# Nanobody design against a DEAD/DEAH box helicase

The target was a Pseudomonadota protein annotated as a DEAD/DEAH box helicase, possibly a single domain of it. The site combined a short helical stretch with several largely hydrophobic strands and their neighbouring loops. All structures and binding outcomes here were computed, not measured.

Target sequence: MNLQRLDTLLQQYPSQGLIFLGDFLHAPESRTPETHAQLLAWRRRHRLLEITLIRGNHDRRAGDPPVELGITVVPEPLLLGPFALQHEPEPHPTHHVLAGHLHPAFRLHGRGRQSLRLPCFCIGERVSLLPAFGSFTGMMDISAGVAQRLYVTGQGSVWQVR

Starting nanobody: QVQLVESGGGLVQAGGSLRLSCAASGFIFSSSIMWWYRQAPGKEREWVAAIILGSGSTWYADSVKGRFTISRDNAKNTVYLQMNSLKPEDTAVYYCNVLQFPGPGLLADYWGQGTQVTVSA

Predicted complex (target, then binder):
Amino acid sequence: MNLQRLDTLLQQYPSQGLIFLGDFLHAPESRTPETHAQLLAWRRRHRLLEITLIRGNHDRRAGDPPVELGITVVPEPLLLGPFALQHEPEPHPTHHVLAGHLHPAFRLHGRGRQSLRLPCFCIGERVSLLPAFGSFTGMMDISAGVAQRLYVTGQGSVWQVR
Amino acid sequence: QVQLVESGGGLVQAGGSLRLSCAASGFIFSSSIMWWYRQAPGKEREWVAAIILGSGSTWYADSVKGRFTISRDNAKNTVYLQMNSLKPEDTAVYYCNVLQFPGPGLLADYWGQGTQVTVSA
Repeated sequence: MNLQRLDTLLQQYPSQGLIFLGDFLHAPESRTPETHAQLLAWRRRHRLLEITLIRGNHDRRAGDPPVELGITVVPEPLLLGPFALQHEPEPHPTHHVLAGHLHPAFRLHGRGRQSLRLPCFCIGERVSLLPAFGSFTGMMDISAGVAQRLYVTGQGSVWQVR
Repeated sequence: QVQLVESGGGLVQAGGSLRLSCAASGFIFSSSIMWWYRQAPGKEREWVAAIILGSGSTWYADSVKGRFTISRDNAKNTVYLQMNSLKPEDTAVYYCNVLQFPGPGLLADYWGQGTQVTVSA
């Protein structure tokens, strides 16, 4: 669970509201009593923060966060001006999609033919893909030709590859 | 800490023009979306224009399309709203907003304090 990383980001980028595009409680093992207690403690430290989770069309309500966390859960799409915020990377007829379901990645090659897998942010013509937050359960390699512009995030930096 | 400061509001006659500025301080990712919203008295806040800072892609609400132009100066961390052919119904407090992606799968937004625009008949 990446609560410490989230706290570091919130210290660096204080905010009144957070919107999760899926993956907040990603797997059954993330719903243990220990994880629940950690989430409650975290929520108490941030009790004024408005949190919204966008539930994907494949997800059921039984997978929603516990109500004690005070997280507003909405089905996709959440329309925000010209954008559609979705868990799934499906095009929308009238809105530019921001989706968080896929784990886009770009490999950086180092010495000795070793490579690093880094989360990336892919801006496409109709759909933009956001890297998943939390544990990495699988990564899809996306060539640089799939998006108009790629941003590879690492260690608090954003790099433009294309 | 991200802070947004709007400026350039004022009183203008119908048909006139104004240019609003939103200066951002703090760390802003080039993938961030910056917005102009407005709120007229007694109405809900509505979006007006949006820009993705890195790509320069823009969107406009139908009520302002063709009259307003959003633009950016990334070197100054500043976004502009050029408002032409102003109408009395454009009277509102105009707010700058940045929607950031501070981590994978996470969005966070920040608001400025607003600048008043008044368009007289």

Numbering runs sequentially along each chain, without an antibody scheme. Every substitution was made in the binder and judged against the baseline, the best design so far. Only improvements were carried forward.

## 1. Position 104

Proline 104 to lysine was predicted to compromise affinity severely. This CDR3 proline had rested against target Pro131, Ala132 and Phe133, with a backbone hydrogen bond to Phe133. The variant had no reliable pose, perhaps because this baseline relied on proline to shape the loop.

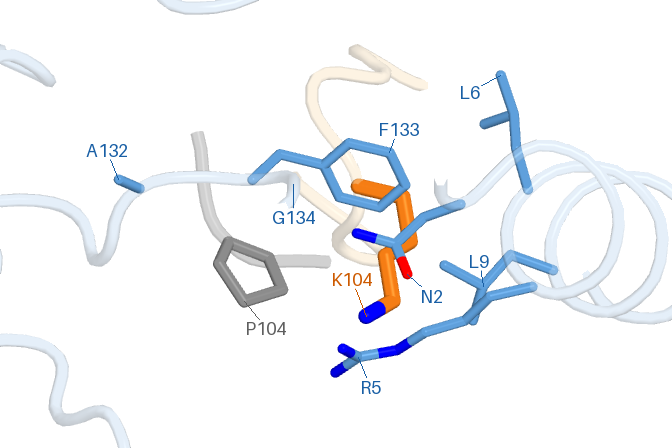
Proline 104 to lysine, overlaid on the earlier pose near target Arg5 and Phe133, with the old side chain gray, the new one orange and target residues blue. These views use one predicted model apiece and draw its polar contacts as dashes; the text follows the consensus of the predictions, so the two can differ.

## 2. Positions 52 and 104

Isoleucine 52 to serine with proline 104 to aspartate brought a large reduction in predicted binding. Ile52 had lain against target Phe83, so two nonpolar contacts were exchanged for polar side chains. No dependable pose emerged, and either substitution could have been responsible.

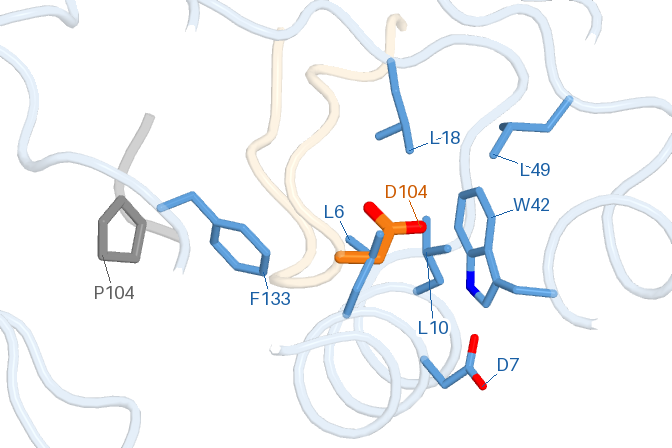
Proline 104 to aspartate, overlaid on the earlier pose near target Leu6, Leu10 and Phe133.

## 3. Positions 103, 107 and 110

Glycine 103 to arginine, leucine 107 to methionine and tyrosine 110 to arginine were together strongly detrimental to modelled binding. Gly103 had only grazed the target, but Leu107 had met target Leu21, Leu85 and Leu130, and Tyr110 had hydrogen-bonded to the backbone of target Tyr13 and Pro14. The variant could not be placed reliably, leaving the cause unresolved.

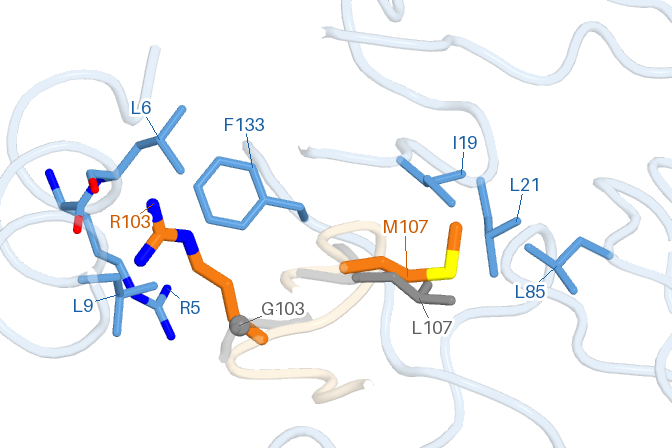
Leucine 107 to methionine and glycine 103 to arginine, overlaid on the earlier pose near target Leu9, Leu21 and Leu85.

## 4. Position 99

With leucine 99 changed to lysine, the complex was expected to form far less readily. Leu99 had only brushed target Leu80, yet the pose became uncertain. A charge may have been costly so near a hydrophobic surface.

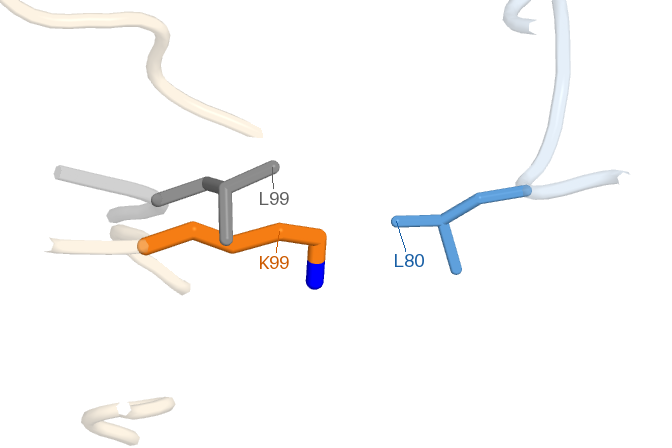
Leucine 99 to lysine, overlaid on the earlier pose near target Leu80.

## 5. Position 105

Glycine 105 to proline sharply weakened predicted affinity. Gly105 had formed a backbone hydrogen bond with target Pro131. Proline lacks an amide hydrogen and restricts backbone angles, either of which could explain why no convincing pose remained.

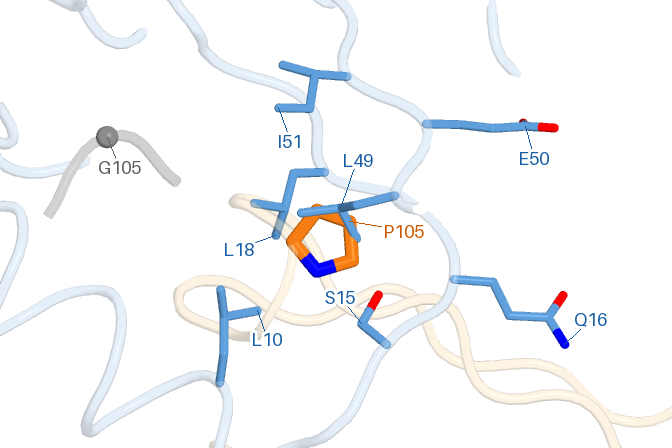
Glycine 105 to proline, overlaid on the earlier pose near target Leu10, Ser15 and Leu18.

## 6. Positions 29, 31 and 107

The computed effect of phenylalanine 29 to proline, serine 31 to threonine and leucine 107 to lysine was a steep reduction in binding. Phe29 had contacted target Tyr13 and Val158, and Ser31 target Phe121. The variant lacked a trustworthy pose, plausibly from losing an aromatic ring while bringing a charge among the target's leucines.

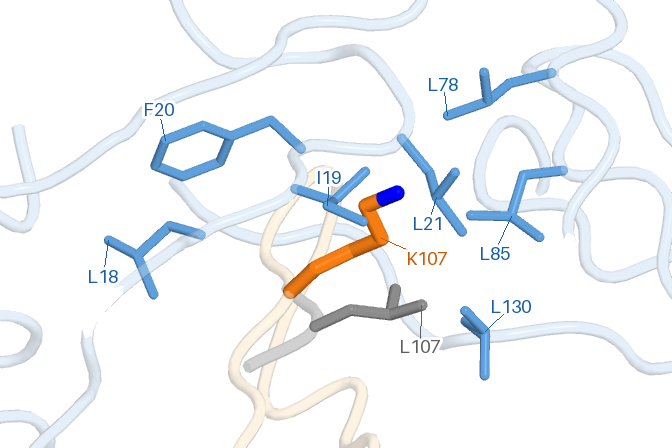
Leucine 107 to lysine, overlaid on the earlier pose near target Leu21, Leu85 and Leu130.

## 7. Positions 29 and 107

Phenylalanine 29 to proline with leucine 107 to lysine was highly detrimental to predicted binding. The pose was again unresolved, so trial 6's loss did not require Thr31. The shares of these two substitutions remained unknown.

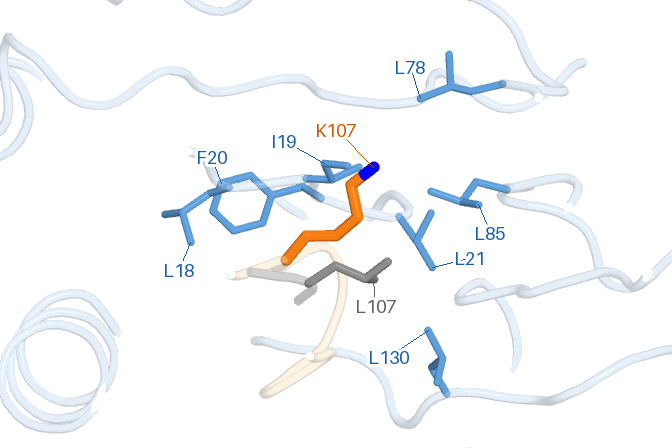
Leucine 107 to lysine, overlaid on the earlier pose near target Ile19, Leu21 and Leu85.

## 8. Positions 30, 31 and 107

After serine 30 to arginine, serine 31 to threonine and leucine 107 to glutamine, the complex was expected to form much less readily. Ser30 had scarcely reached target Tyr151. Polar glutamine may have been a poor match for Leu107's hydrophobic contacts, but the variant offered neither a credible pose nor a way to separate the substitutions.

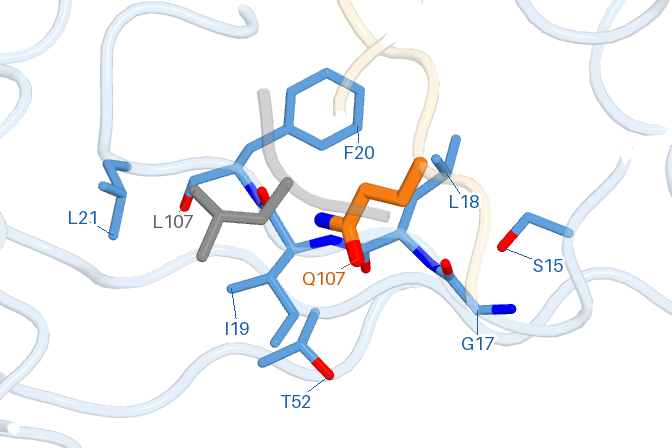
Leucine 107 to glutamine, overlaid on the earlier pose near target Ile19, Phe20 and Leu21.

## 9. Position 100

Glutamine 100 to leucine boosted predicted affinity and became the baseline. Gln100 had skimmed target Tyr13, and leucine made no persistent target contact, so the benefit was probably indirect. The pose shifted: binder Ile28 reached target Gly156, Ile33 reached target Leu98, and Ser31 moved from target Phe121 to Val158.

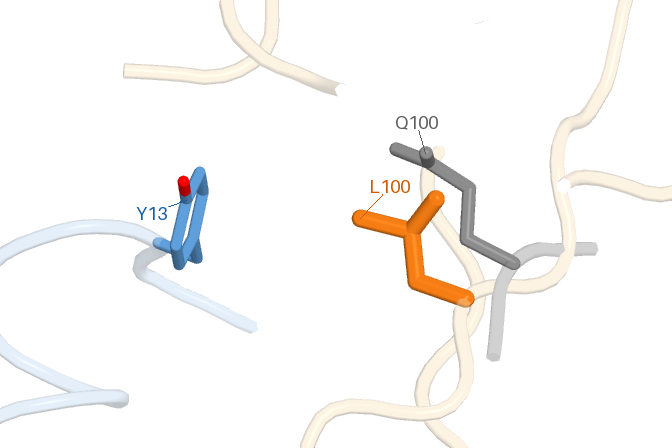
Glutamine 100 to leucine, shown with target Tyr13.

## 10. Positions 54 and 101

Glycine 54 to tyrosine with phenylalanine 101 to tryptophan greatly reduced modelled binding. Gly54's backbone had hydrogen-bonded to target Tyr151, while Phe101 had sat against target Phe121 and Leu130. No reliable pose was found, and added bulk at either position may have prevented a fit.

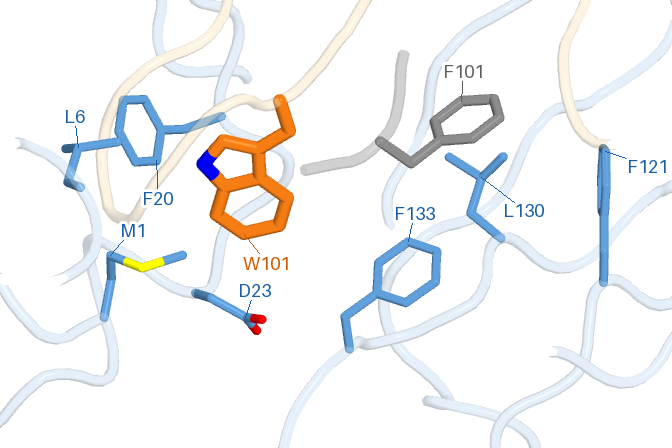
Phenylalanine 101 to tryptophan, overlaid on the earlier pose near target Phe121, Leu130 and Phe133.

## 11. Position 57

For predicted binding, serine 57 to arginine was neutral, and the baseline stood. Serine had made no lasting contact, whereas arginine lay against target Glu125 and hydrogen-bonded to the backbone of target Gly124 and Glu125. Binder Ile52 also reached target Ile123. The cost of desolvating and ordering arginine may have offset these gains.

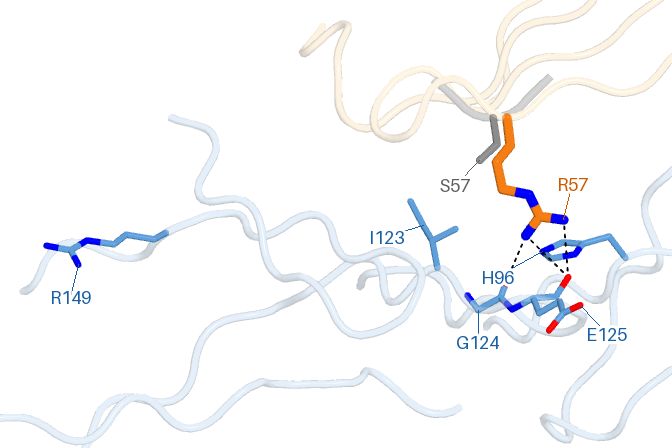
Serine 57 to arginine, shown with target Ile123, Gly124 and Glu125.

## 12. Positions 57 and 108

With serine 57 to arginine and alanine 108 to leucine, the complex was expected to form more readily, and both entered the baseline. Arg57 repeated its hydrogen bonds. Where alanine had hardly reached the target, Leu108 settled against target Tyr13 and Ser15, while binder Tyr110 stopped packing against Tyr13. Since arginine alone was neutral, the gain likely came from leucine filling this space, at least alongside Arg57.

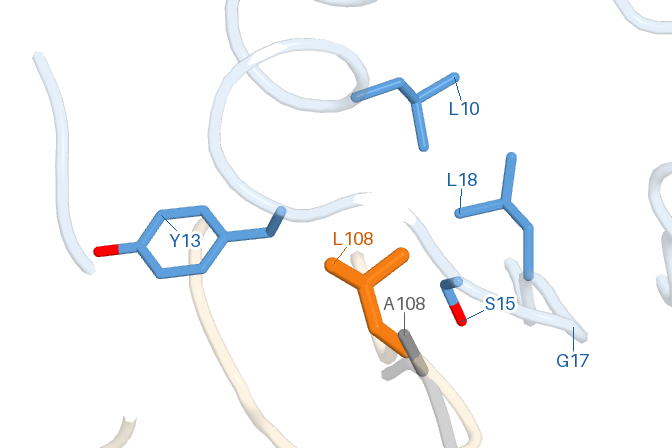
Alanine 108 to leucine, shown with target Tyr13, Ser15 and Leu18.

## 13. Positions 33, 104 and 109

Isoleucine 33 to valine, proline 104 to lysine and aspartate 109 to leucine together raised predicted affinity, giving a new baseline. Val33 kept target Phe83 but lost Leu98 and Phe121, which binder Phe101 picked up. Leu109 retained backbone hydrogen bonds with target Gln16 and Gly17.

Lys104 traded proline's contacts with target Ala132 and Phe133 for Phe24 and Phe136, despite approaching the like charge of target Arg5. The contrast with trial 1 suggested that context mattered: Pro104 had already lost its hydrogen bond to Phe133. No single substitution could be credited.

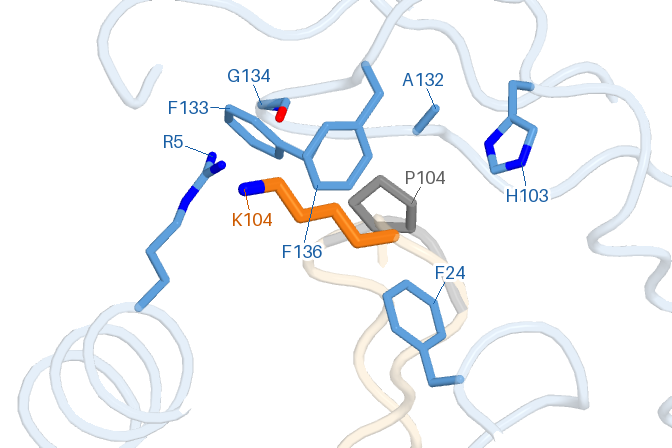
Proline 104 to lysine, shown with target Arg5, Phe24 and Phe136.

## 14. Position 106

The effect of leucine 106 to glycine was a reduction in predicted binding. Leucine had packed against target Phe20, whereas glycine made only glancing contacts, and binder Gly105 lost its backbone hydrogen bond with target Leu21. The side chain probably helped seat the loop.

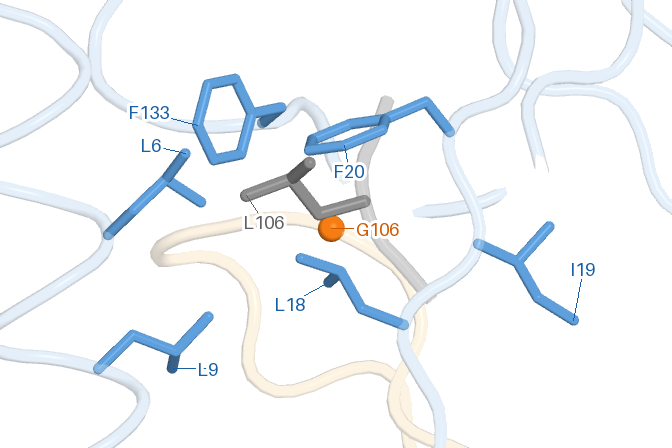
Leucine 106 to glycine, shown with target Leu18, Ile19 and Phe20.

## 15. Positions 99, 102 and 108

Leucine 99 to phenylalanine, proline 102 to tyrosine and leucine 108 to aspartate were very detrimental to computed binding. Phe99 exchanged target Leu85 for Leu80 and Leu98, and Tyr102 added target Tyr13 and Phe133 to proline's Leu9 contact. Asp108 hydrogen-bonded to target Ser15 but left Tyr13 for Leu18, a possibly costly neighbour for a charge. Binder Ser55 also lost target Arg149 and Tyr151. The cause was not isolated.

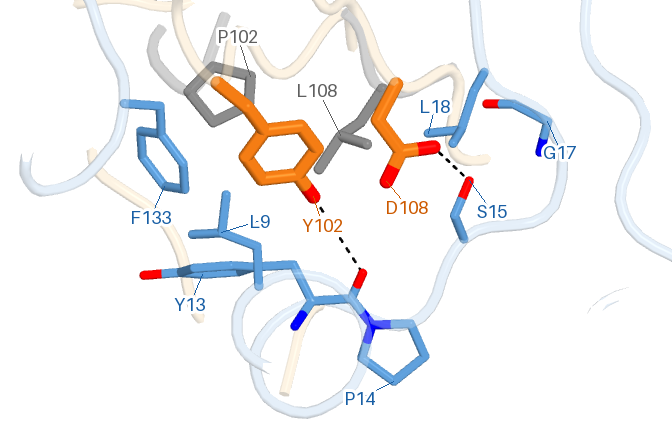
Leucine 108 to aspartate and proline 102 to tyrosine, shown with target Leu9, Tyr13 and Ser15.

## 16. Positions 99, 101 and 106

After leucine 99 to methionine, phenylalanine 101 to tyrosine and leucine 106 to serine, the complex was expected to form less readily. Met99 kept target Leu85. Tyr101 gained hydrogen bonds to the backbone of target Gly100 and Phe133 but left Leu98, Phe121 and Pro131. Ser106 merely brushed target Phe20, echoing trial 14, though all three substitutions may have contributed.

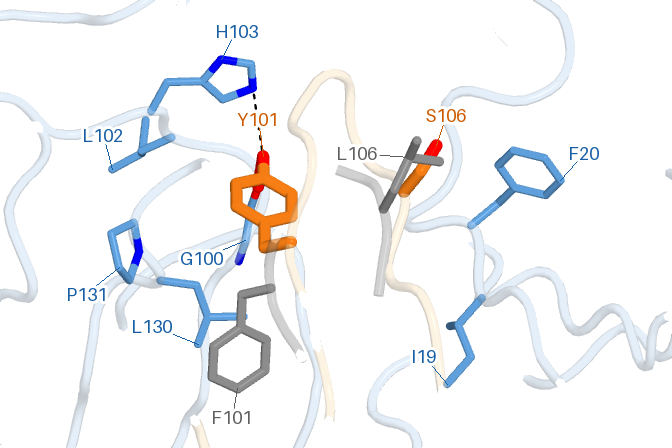
Phenylalanine 101 to tyrosine and leucine 106 to serine, shown with target Phe20, Gly100 and Leu130.

## 17. Positions 57, 107 and 109

Arginine 57 to serine, leucine 107 to glutamine and leucine 109 to aspartate severely compromised predicted affinity and left no dependable pose. Arg57 had hydrogen-bonded to target Gly124, Glu125 and Gln148, and Leu107 had packed against target Ile19, Leu21 and Leu85. Because positions 57 and 109 simply regained their starting residues, Gln107 was the likeliest cause, although it was never tested alone.

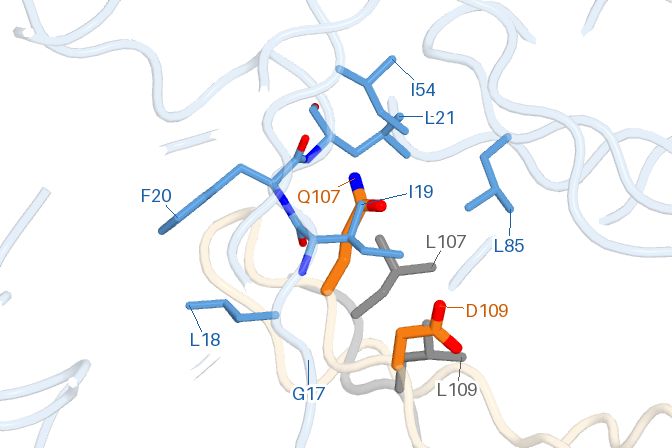
Leucine 107 to glutamine and leucine 109 to aspartate, overlaid on the earlier pose near target Gly17, Ile19 and Leu21.

## The resulting design

The best design came from trial 13 and carried Val33, Arg57, Leu100, Lys104, Leu108 and Leu109. Its predicted binding was far better than the starting nanobody's, and its interface was modelled with confidence.

Final sequence: QVQLVESGGGLVQAGGSLRLSCAASGFIFSSSVMWWYRQAPGKEREWVAAIILGSGRTWYADSVKGRFTISRDNAKNTVYLQMNSLKPEDTAVYYCNVLLFPGKGLLLLYWGQGTQVTVSA

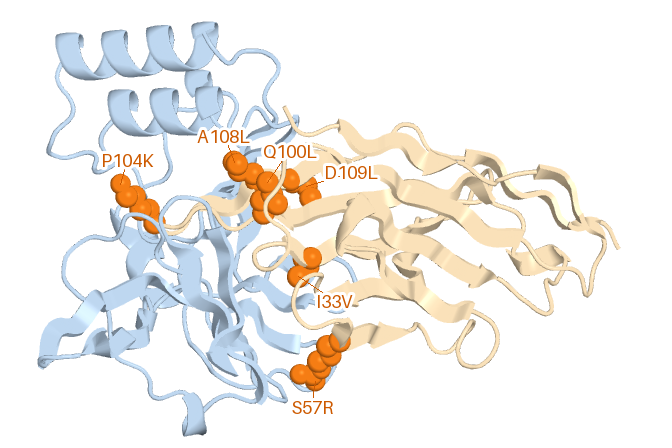
The final complex, with the target pale blue, the binder pale orange and side chains that differ from the start as orange spheres.

## What the predictions favored

The predictions favored a largely hydrophobic CDR3 whose backbone paired with the target strand from Gln16 to Leu21, through binder Gly105, Leu107 and Leu109. Leucines suited position 106 against target Phe20, position 107 against target Ile19, Leu21 and Leu85, and position 108 against target Tyr13. Binder Phe101 covered target Leu98, Phe121 and Leu130, while Leu100 seemed to help indirectly. Outside CDR3, binder Trp35, Trp47 and Trp59 covered target Leu80 to Phe83, and Arg57 added hydrogen bonds without a benefit of its own when tried alone.

The predictions disfavored lysine at binder position 99, proline at 105 and glycine at 106. Every replacement of Leu107 or Phe101 also lost ground, though always alongside other substitutions, and lysine at 104 depended on context. Overall, they favored preserving backbone pairing and nonpolar packing over adding polar contacts.